The binder covers a largely aromatic patch on a bacterial TIGR04076 family protein. One target helix offers tyrosine, phenylalanine and histidine side chains, while nearby loops and a helical stretch near the C-terminus add more hydrophobic surface and several charges. All structures and outcomes here are computed, not measured.

The target sequence: MYKVKIEVIKTHFDEDLAKEFGVDSVCPMHKVGESFISLGFDKPQGFCDEAWKAIYQYVFALAHSDRENVFYFKDWIKKPGIAINSCNDGIRPVIFKLTRLDSKAQIDDFYKE

The starting design, a 74-residue minibinder: GKFEEIMDLARQINPNPVVVEAFENLVKEILSLSKSDGNKLADLGQKELRMVLSPEDQARLDRIFELLKQMINQ

Here is the predicted structure of the unmutated complex.
């Protein structure tokens, strides 16, 4: 299985919805420029639980696919080994770039302390 | 056989062909390992994937890994 890098590349903020429902800021959990490594199907330490529920299937697909162009629809993303996904926040979503790395995870990587 | 039942259950959990293909590759990797390492990776996969599933899909996943462990230990 391939390792997958998760990068926070953008945050959004819907000003109208935020005002109506009392949301004062962009996501407090993640900042643009943060990055994480998944070993193929694990949530990285410090990564938001709700964001993981939204993106885990894309991390899993990248990590375990035999092909570089894993996301179907050949014209969807014209960069091999990449997915662009958001968390489930409807007012202030965080945008993640998921990149399959060339390095593979080993079983022992899950047991390192 | 057991492999076909595993893949049918996997499609019931998530029919996305990209995810199904990725799961088939995980199964093949587990079966390619030693018995000890295969069981370790199966336990890790079951634990991590289970966390994001509904109770109904957790039952399907548990059945998948029950079948897979039978194949590993034969």
């Amino acid at each position: 299985m391939y390792k997958v890098k998760i990068e926070v590349i953008k945050t959004h903020f819907d000003e109208d919805l935020a005002k109506e429902f009392g949301v004062d800021s962009v996501c407090p959990m993640h900042k643009v420029g943060e990055s994480f490594i998944s070993l193929g199907f694990d949530k990285p330490q410090g990564f938001c639980d709700e964001a993981w529920k939204a993106i885990y299937q894309y991390v899993f697909a990248l990590a375990h696919s035999d092909r570089e162009n894993v996301f179907y629809f050949k014209d969807w993303i014209k960069k091999p080994g990449i997915a662009i996904n958001s968390c489930n926040d409807g007012i202030r979503p965080v945008i993640f770039k998921l990149t399959r790395l060339d390095s593979k995870a080993q079983i022992d990587d899950f047991y390192k302390e | 056989g057991k492999f076909e039942e595993i893949m049918d259950l996997a499609r019931q959990i998530n029919p996305n062909p990209v995810v199904v293909e990725a799961f088939e590759n995980l199964v093949k990797e587990i079966l390619s390992l030693s018995k000890s390492d295969g069981n370790k990776l199966a336990d890790l996969g079951q634990k991590e994937l289970r966390m994001v599933l509904s109770p109904e899909d957790q039952a399907r996943l548990d059945r998948i890994f029950e079948l897979l462990k039978q194949m590993i230990n034969q």

The binder's helix 2 lies across the target's Phe60 and His64, and its helix 3 runs from the target's Ile107 past Phe41 to Tyr56. Each round edits the current lead, the best binder so far.

## Round 1: Charges on helix 3

Is predicted binding impaired by D37E/K40R/E48R? No, it's preserved in the model. The binder's Arg40 adds a salt bridge to target Asp108, while its Glu37 only grazes target Ile107. Arg48 rests against the target's Phe41 and Asp42 as the glutamate did, suggesting that either charge can fit there. The starting design remains the lead.

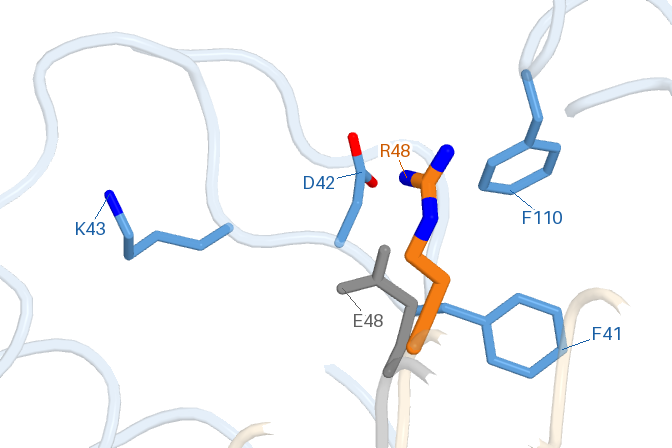
E48R beside target Phe41, Asp42 and Lys43, with the old side chain gray, the new one orange and target residues blue. These views use one predicted model apiece and draw its polar contacts as dashes; some don't hold up in repeat predictions, and the text doesn't count them.

## Round 2: Serine and arginine

Is the V18S/L41R variant predicted to bind more tightly than the current lead? No, the prediction is less tightly. The binder's Val18 had touched target Val70, and its Leu41 had met target Met1, Phe41 and Ile107. The variant cannot be placed reliably and is dropped. Both edits put polar groups at hydrophobic contacts, so either could be responsible.

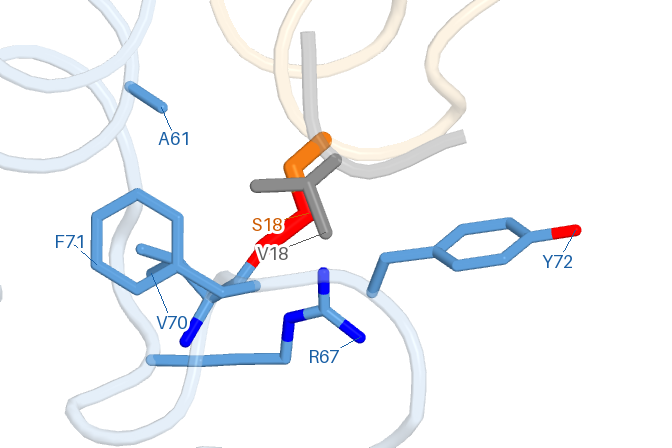
V18S near target Arg67, Val70 and Phe71.

## Round 3: A methyl and a ring

Can you tell me if G45A/L49F compromises predicted binding? It doesn't; it strengthens it in the model. The binder's Gly45 hardly reached target Phe41, whereas Ala45 sits against it. Its Leu49 met only target Phe60, whereas Phe49 spans target Phe41, Tyr56 and Phe60. Together the edits probably fill the space between these rings better.

Meanwhile, binder Glu48 gains a hydrogen bond to the backbone of target Lys43, and binder Glu29 loses one to target Met1. Both edits are carried forward.

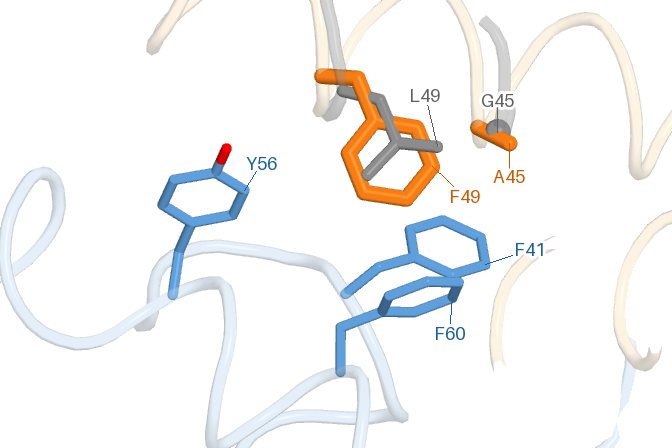
L49F and G45A with target Phe41, Tyr56 and Phe60.

## Round 4: Tryptophan at 23

Does F23W impair predicted binding? No, it is expected to hold steady. The binder's Trp23 leans on target Phe60 just as Phe23 did. The larger ring finds no additional partner, and the lead keeps its phenylalanine.

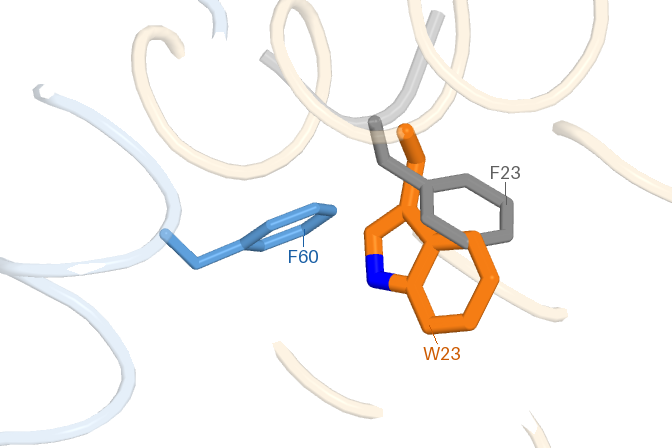
F23W beside target Phe60.

## Round 5: A longer acid

Should we expect the D37E variant to bind more tightly than the current lead? No, it is predicted to bind about as tightly. Either acid at binder position 37 contacts target Ile107, so the extra methylene appears to add little. Asp37 stays.

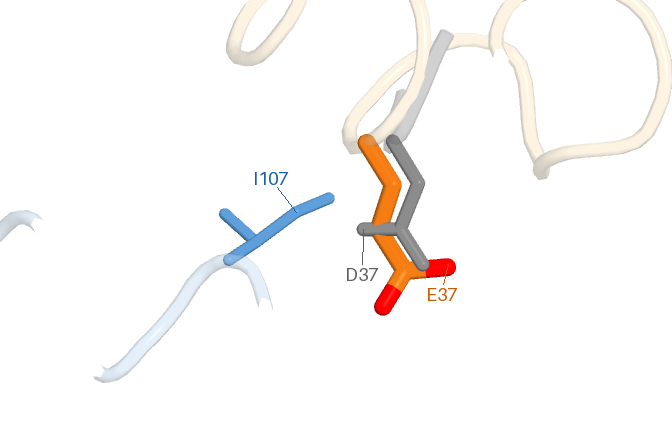
D37E beside target Ile107.

## Round 6: Histidine at 26

Would you say L26H compromises modelled binding? It doesn't; predicted binding is stronger. The binder's His26 keeps the leucine's contacts with target Phe60 and His64, reaches target Phe41, and hydrogen-bonds to that same His64. A flat ring with polar nitrogens plausibly suits this partly aromatic, partly polar spot. Binder Glu29 also recovers its hydrogen bond to the backbone of target Met1. The edit joins the lead.

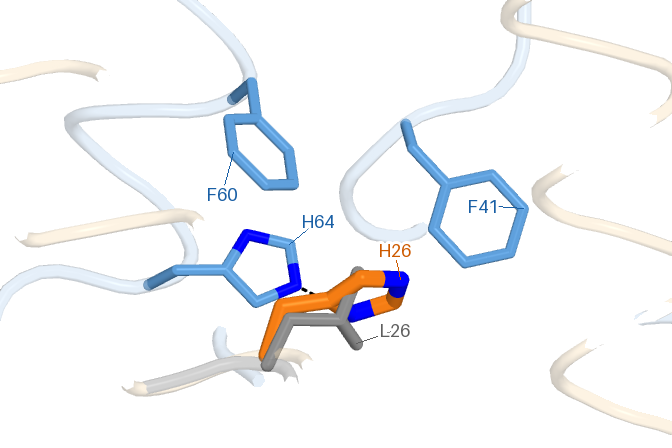
L26H among target Phe41, Phe60 and His64.

## Round 7: Three edits on helix 2

Is predicted binding impaired by V19I/A22E/F23Y? Yes, severely in the model, and the lead stands. The binder's Val19 had touched target Gln57, its Ala22 target Phe60 and Ala61, and its Phe23 target Phe60. No dependable arrangement emerges for the variant. Crowding a charged glutamate into an alanine's space is a plausible cause, though the three edits are not separated.

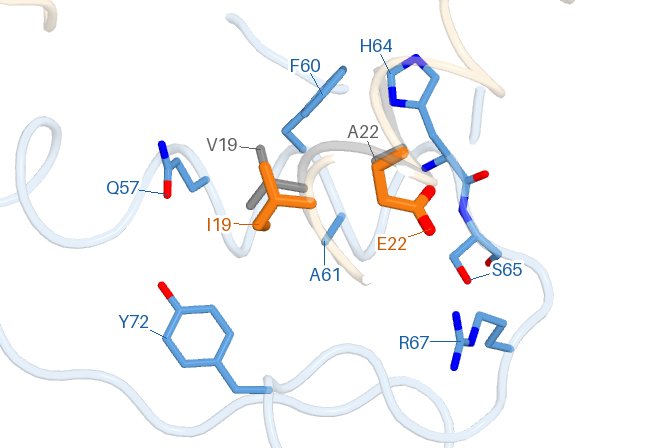
A22E and V19I near target Gln57, Phe60, Ala61 and His64.

## Round 8: More hydrophobic bulk

Is the V19F/N25L/V52F variant expected to bind more tightly than the current lead? No, about as tightly, by prediction. The binder's Phe19 reaches beyond target Gln57 to Tyr56 and Phe60, and its Phe52 adds target Trp52. However, its Leu25 cannot make the asparagine's hydrogen bond to the backbone of target His64, and its Glu48 loses the bond to target Lys43. Gains and losses may cancel, and nothing is kept.

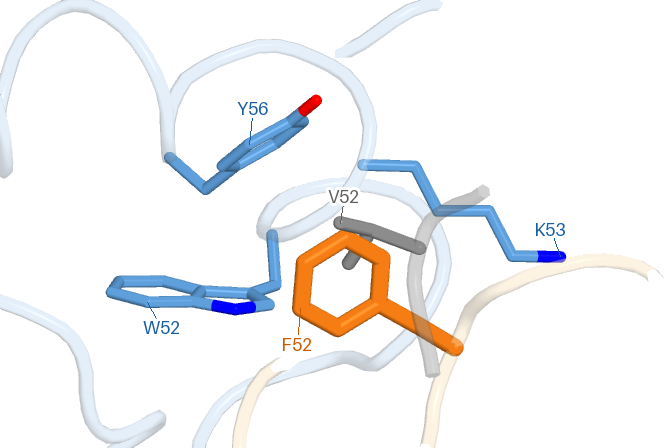
V52F with target Trp52, Lys53 and Tyr56.

## Round 9: The ends of helix 3

Can you tell me whether K35P/M51K compromises predicted binding? No, modelled binding is intact. Binder position 35 has no lasting contact with the target before or after, and Lys51 gives up only the methionine's faint brush with target Lys53. Little seems to be at stake, and the lead is unchanged.

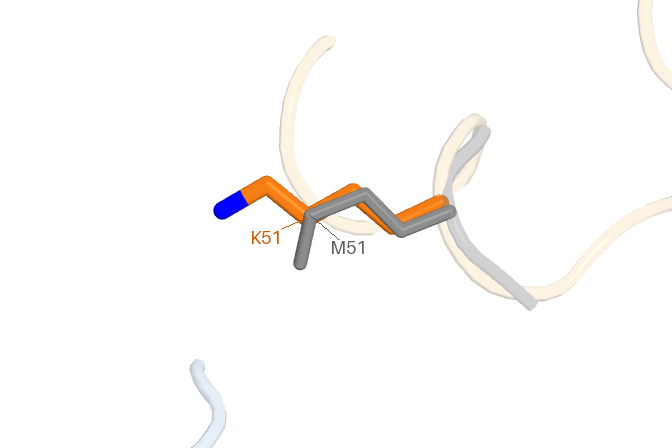
M51K, with no target residue close enough to draw.

## Round 10: Serine, lysine and alanine

Is modelled binding impaired by H26S/E48K/F49A? Yes, the predicted loss is large. The binder's Ala49 no longer reaches target Phe41 or Phe60. Its Ser26 still touches target Phe60 and His64, but loses the hydrogen bond and the contact with target Phe41. Removing two rings probably costs more than a new salt bridge from binder Lys48 to target Glu113 can repay. The edits are discarded.

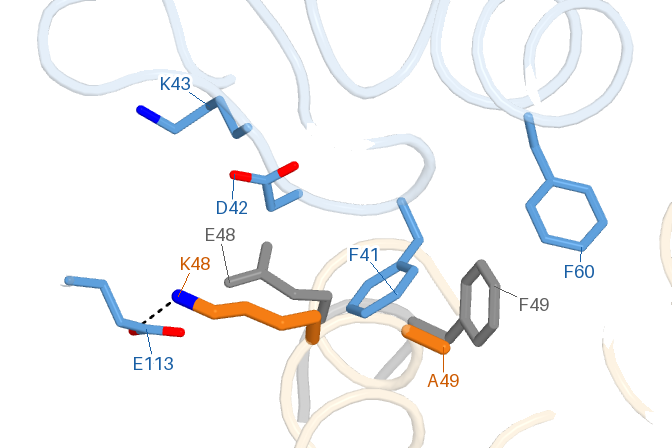
E48K and F49A with target Phe41, Asp42, Phe60 and Glu113.

## Round 11: Two glutamates

Does the E29A/E48M variant bind more tightly than the current lead in the model? No, it is predicted to bind far less tightly. The binder's Ala29 loses touch with target Met1. Its Met48 still lies against target Phe41 and Asp42, but lacks the hydrogen bond to target Lys43. Two polar links to the target's backbone vanish together, which may explain the drop. The lead keeps both glutamates.

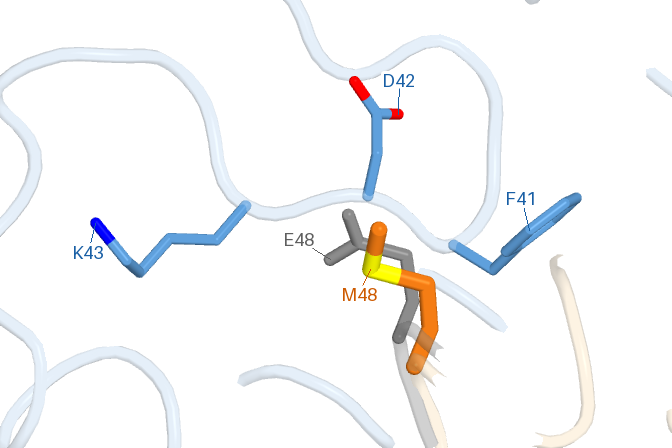
E48M beside target Phe41, Asp42 and Lys43.

## Round 12: Lysine in a loop

Would L33K compromise predicted binding? No, it stays intact in the model. Neither residue at this binder loop position engages the target steadily, and a lost contact between binder Leu41 and target Met1 has no evident cost. The edit is not adopted.

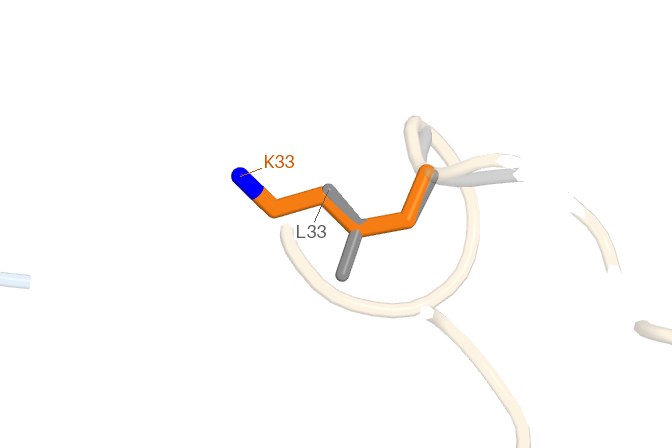
L33K, with no target residue near enough to show.

## Round 13: Arginine and glutamate

Does K40R/A59E impair computed binding? No, it's predicted to be preserved. The binder's Arg40 keeps the lysine's contact with target Ile107 and again pairs with target Asp108, while binder position 59 stays off the interface. Salt bridges must compete with water, which may be why this one adds so little. The lead stays as it is.

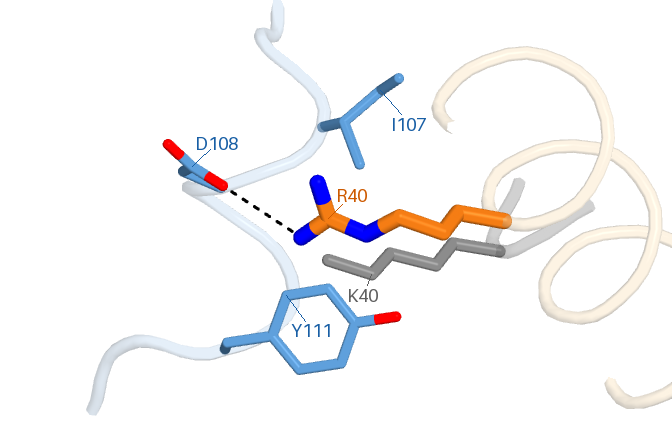
K40R with target Ile107, Asp108 and Tyr111.

## Round 14: Positions 29 and 52

Is the E29N/V52E variant predicted to bind more tightly than the current lead? No, far less tightly in the model, so it is set aside. The binder's shorter Asn29 loses both the packing and the hydrogen bond with target Met1. Its Val52 had rested on target Lys53 and Tyr56, but Glu52 merely skims target Trp52 and Lys53. The hydrogen bond from binder Asn14 to target Gln57 also disappears. Lost reach at 29, a charge at 52, or both could be responsible.

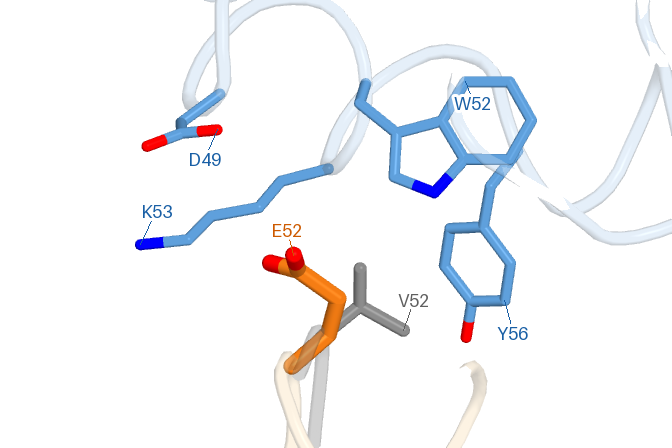
V52E near target Asp49, Trp52, Lys53 and Tyr56.

## Round 15: Leucine and lysine

Can you tell me if D37L/A45K compromises modelled binding? Yes, predicted binding is badly compromised. The binder's Asp37 had touched target Ile107 and its Ala45 target Phe41, but the variant's placement is too uncertain to reveal new contacts. A long, charged lysine may not fit where a methyl sat, although D37L could contribute. Neither edit is kept.

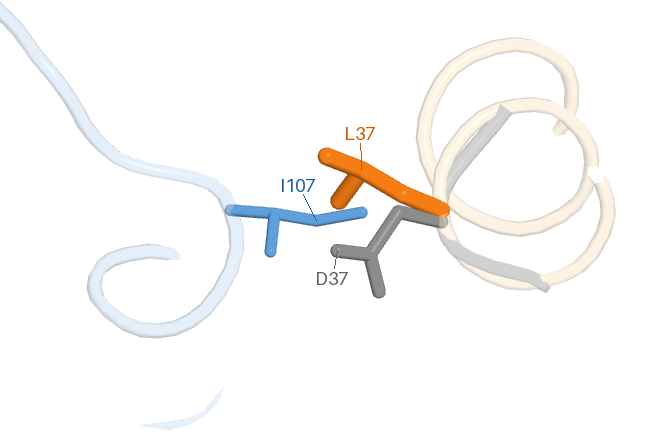
D37L beside target Ile107, with the variant laid onto the earlier design's pose.

## Round 16: Positions 32, 33 and 65

Is predicted binding impaired by S32G/L33K/F65Y? Not at all; the model has it enhanced. None of these binder positions makes a lasting target contact, before or after. Binder His26 even loses its contact with target Phe41 and its hydrogen bond to target His64, and binder Leu41 parts from target Met1.

The contacts therefore do not explain the gain. L33K alone made little difference, so the other edits or the combination may act through the binder's own fold. All three are carried forward.

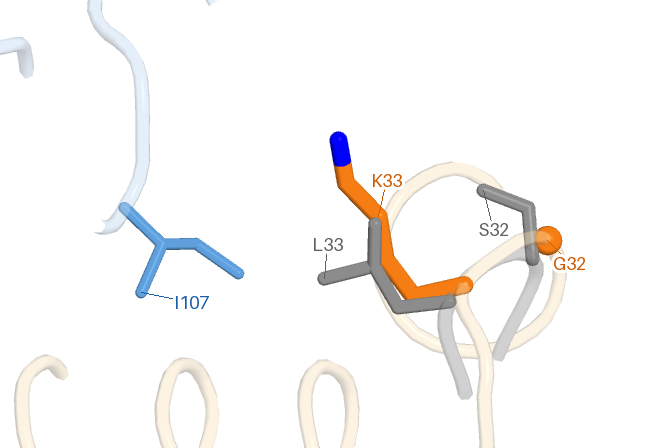
L33K and S32G with target Ile107.

## Round 17: Proline in helix 3

Should the L44P variant be expected to bind more tightly than the current lead? No, the prediction is far less tightly, with no reliable placement on the target. The binder's Leu44 had nestled among target Phe41, Phe110 and Tyr111. Proline lacks both leucine's reach and a backbone NH, so it probably removes packing and disturbs the helix. Leu44 stays.

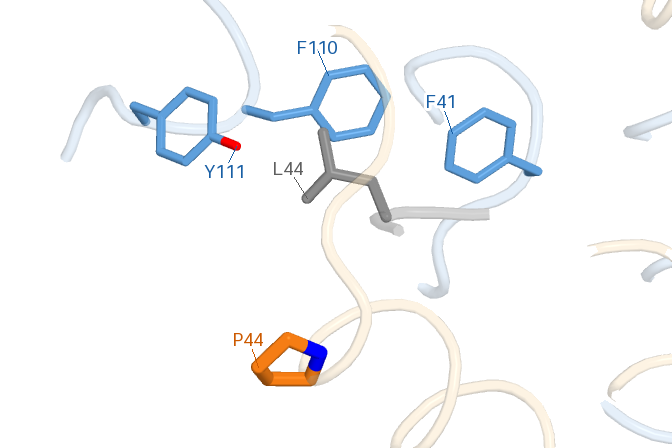
L44P with target Phe41, Phe110 and Tyr111, the variant overlaid on the earlier design's pose.

## Round 18: Neighbouring arginines

Do you think K40R/L41R compromises predicted binding? Yes, heavily in the model. The binder's Arg40 gains a salt bridge to target Asp108 and a backbone hydrogen bond to target Tyr111. Yet its Arg41 only brushes target Phe41 and Ile107, where leucine had packed. K40R was tolerated in earlier designs and both variants containing L41R fare worse, which points to the charge at binder position 41. The lead is unchanged.

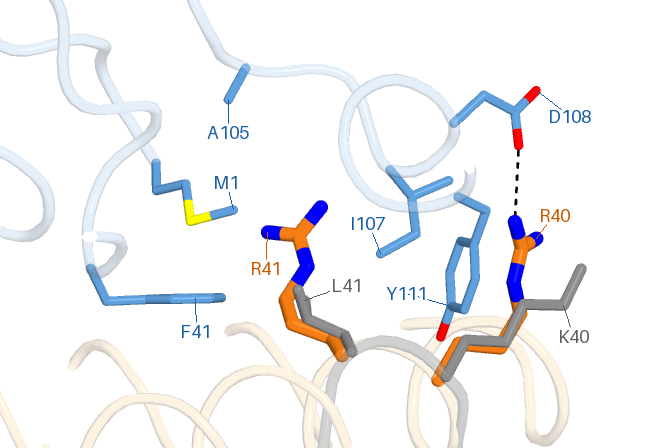
L41R and K40R near target Phe41, Ile107, Asp108 and Tyr111.

## Round 19: Proline in helix 2

Is computed binding impaired by N25P? No, it's preserved in the prediction. The binder's Pro25 gives up the hydrogen bond to the backbone of target His64, but still touches that residue and adds target Asp66. As round 8 also suggests, this bond seems dispensable. The lead retains Asn25.

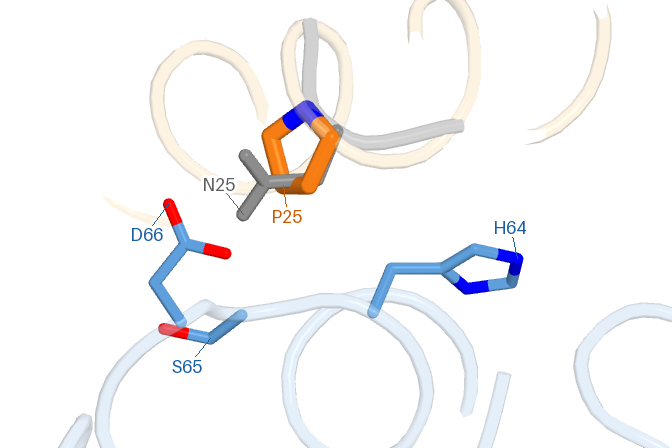
N25P beside target His64, Ser65 and Asp66.

## What this target wants

The best design comes from round 16 and carries L26H/S32G/L33K/G45A/L49F/F65Y. It is predicted to bind far better than the start, with a confidently modelled interface.

Its sequence: GKFEEIMDLARQINPNPVVVEAFENHVKEILGKSKSDGNKLADLAQKEFRMVLSPEDQARLDRIYELLKQMINQ

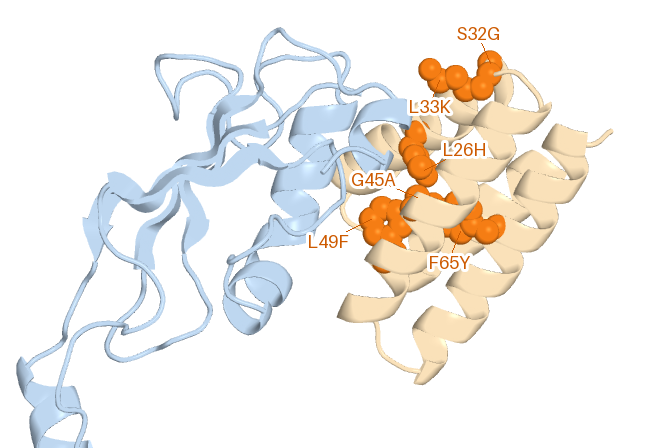
The final complex, with the target pale blue, the binder pale orange and side chains that differ from the start as orange spheres.

The predictions favor close hydrophobic packing around the target's Phe41, Tyr56 and Phe60. On binder helix 3, that means leucines at 41 and 44, a small alanine at 45 together with an aromatic ring at 49, and a nonpolar residue at 52, where valine and phenylalanine both serve. On helix 2, they favor a small residue at 22, an aromatic at 23 and histidine at 26, although the histidine's hydrogen bond need not persist.

Binder Glu29 and Glu48 reach the target's backbone and seem worth keeping, though that evidence comes from combined edits and arginine is also tolerated at 48. The binder's Gly32, Lys33 and Tyr65 are favored as a set, without steady target contacts.

Larger rings at binder positions 19, 23 and 52, or a salt bridge from 40, bring no clear predicted gain. The likely things to avoid are charges at 22, 41, 45 or 52, stripping the rings from 26 and 49 together, and proline at 44.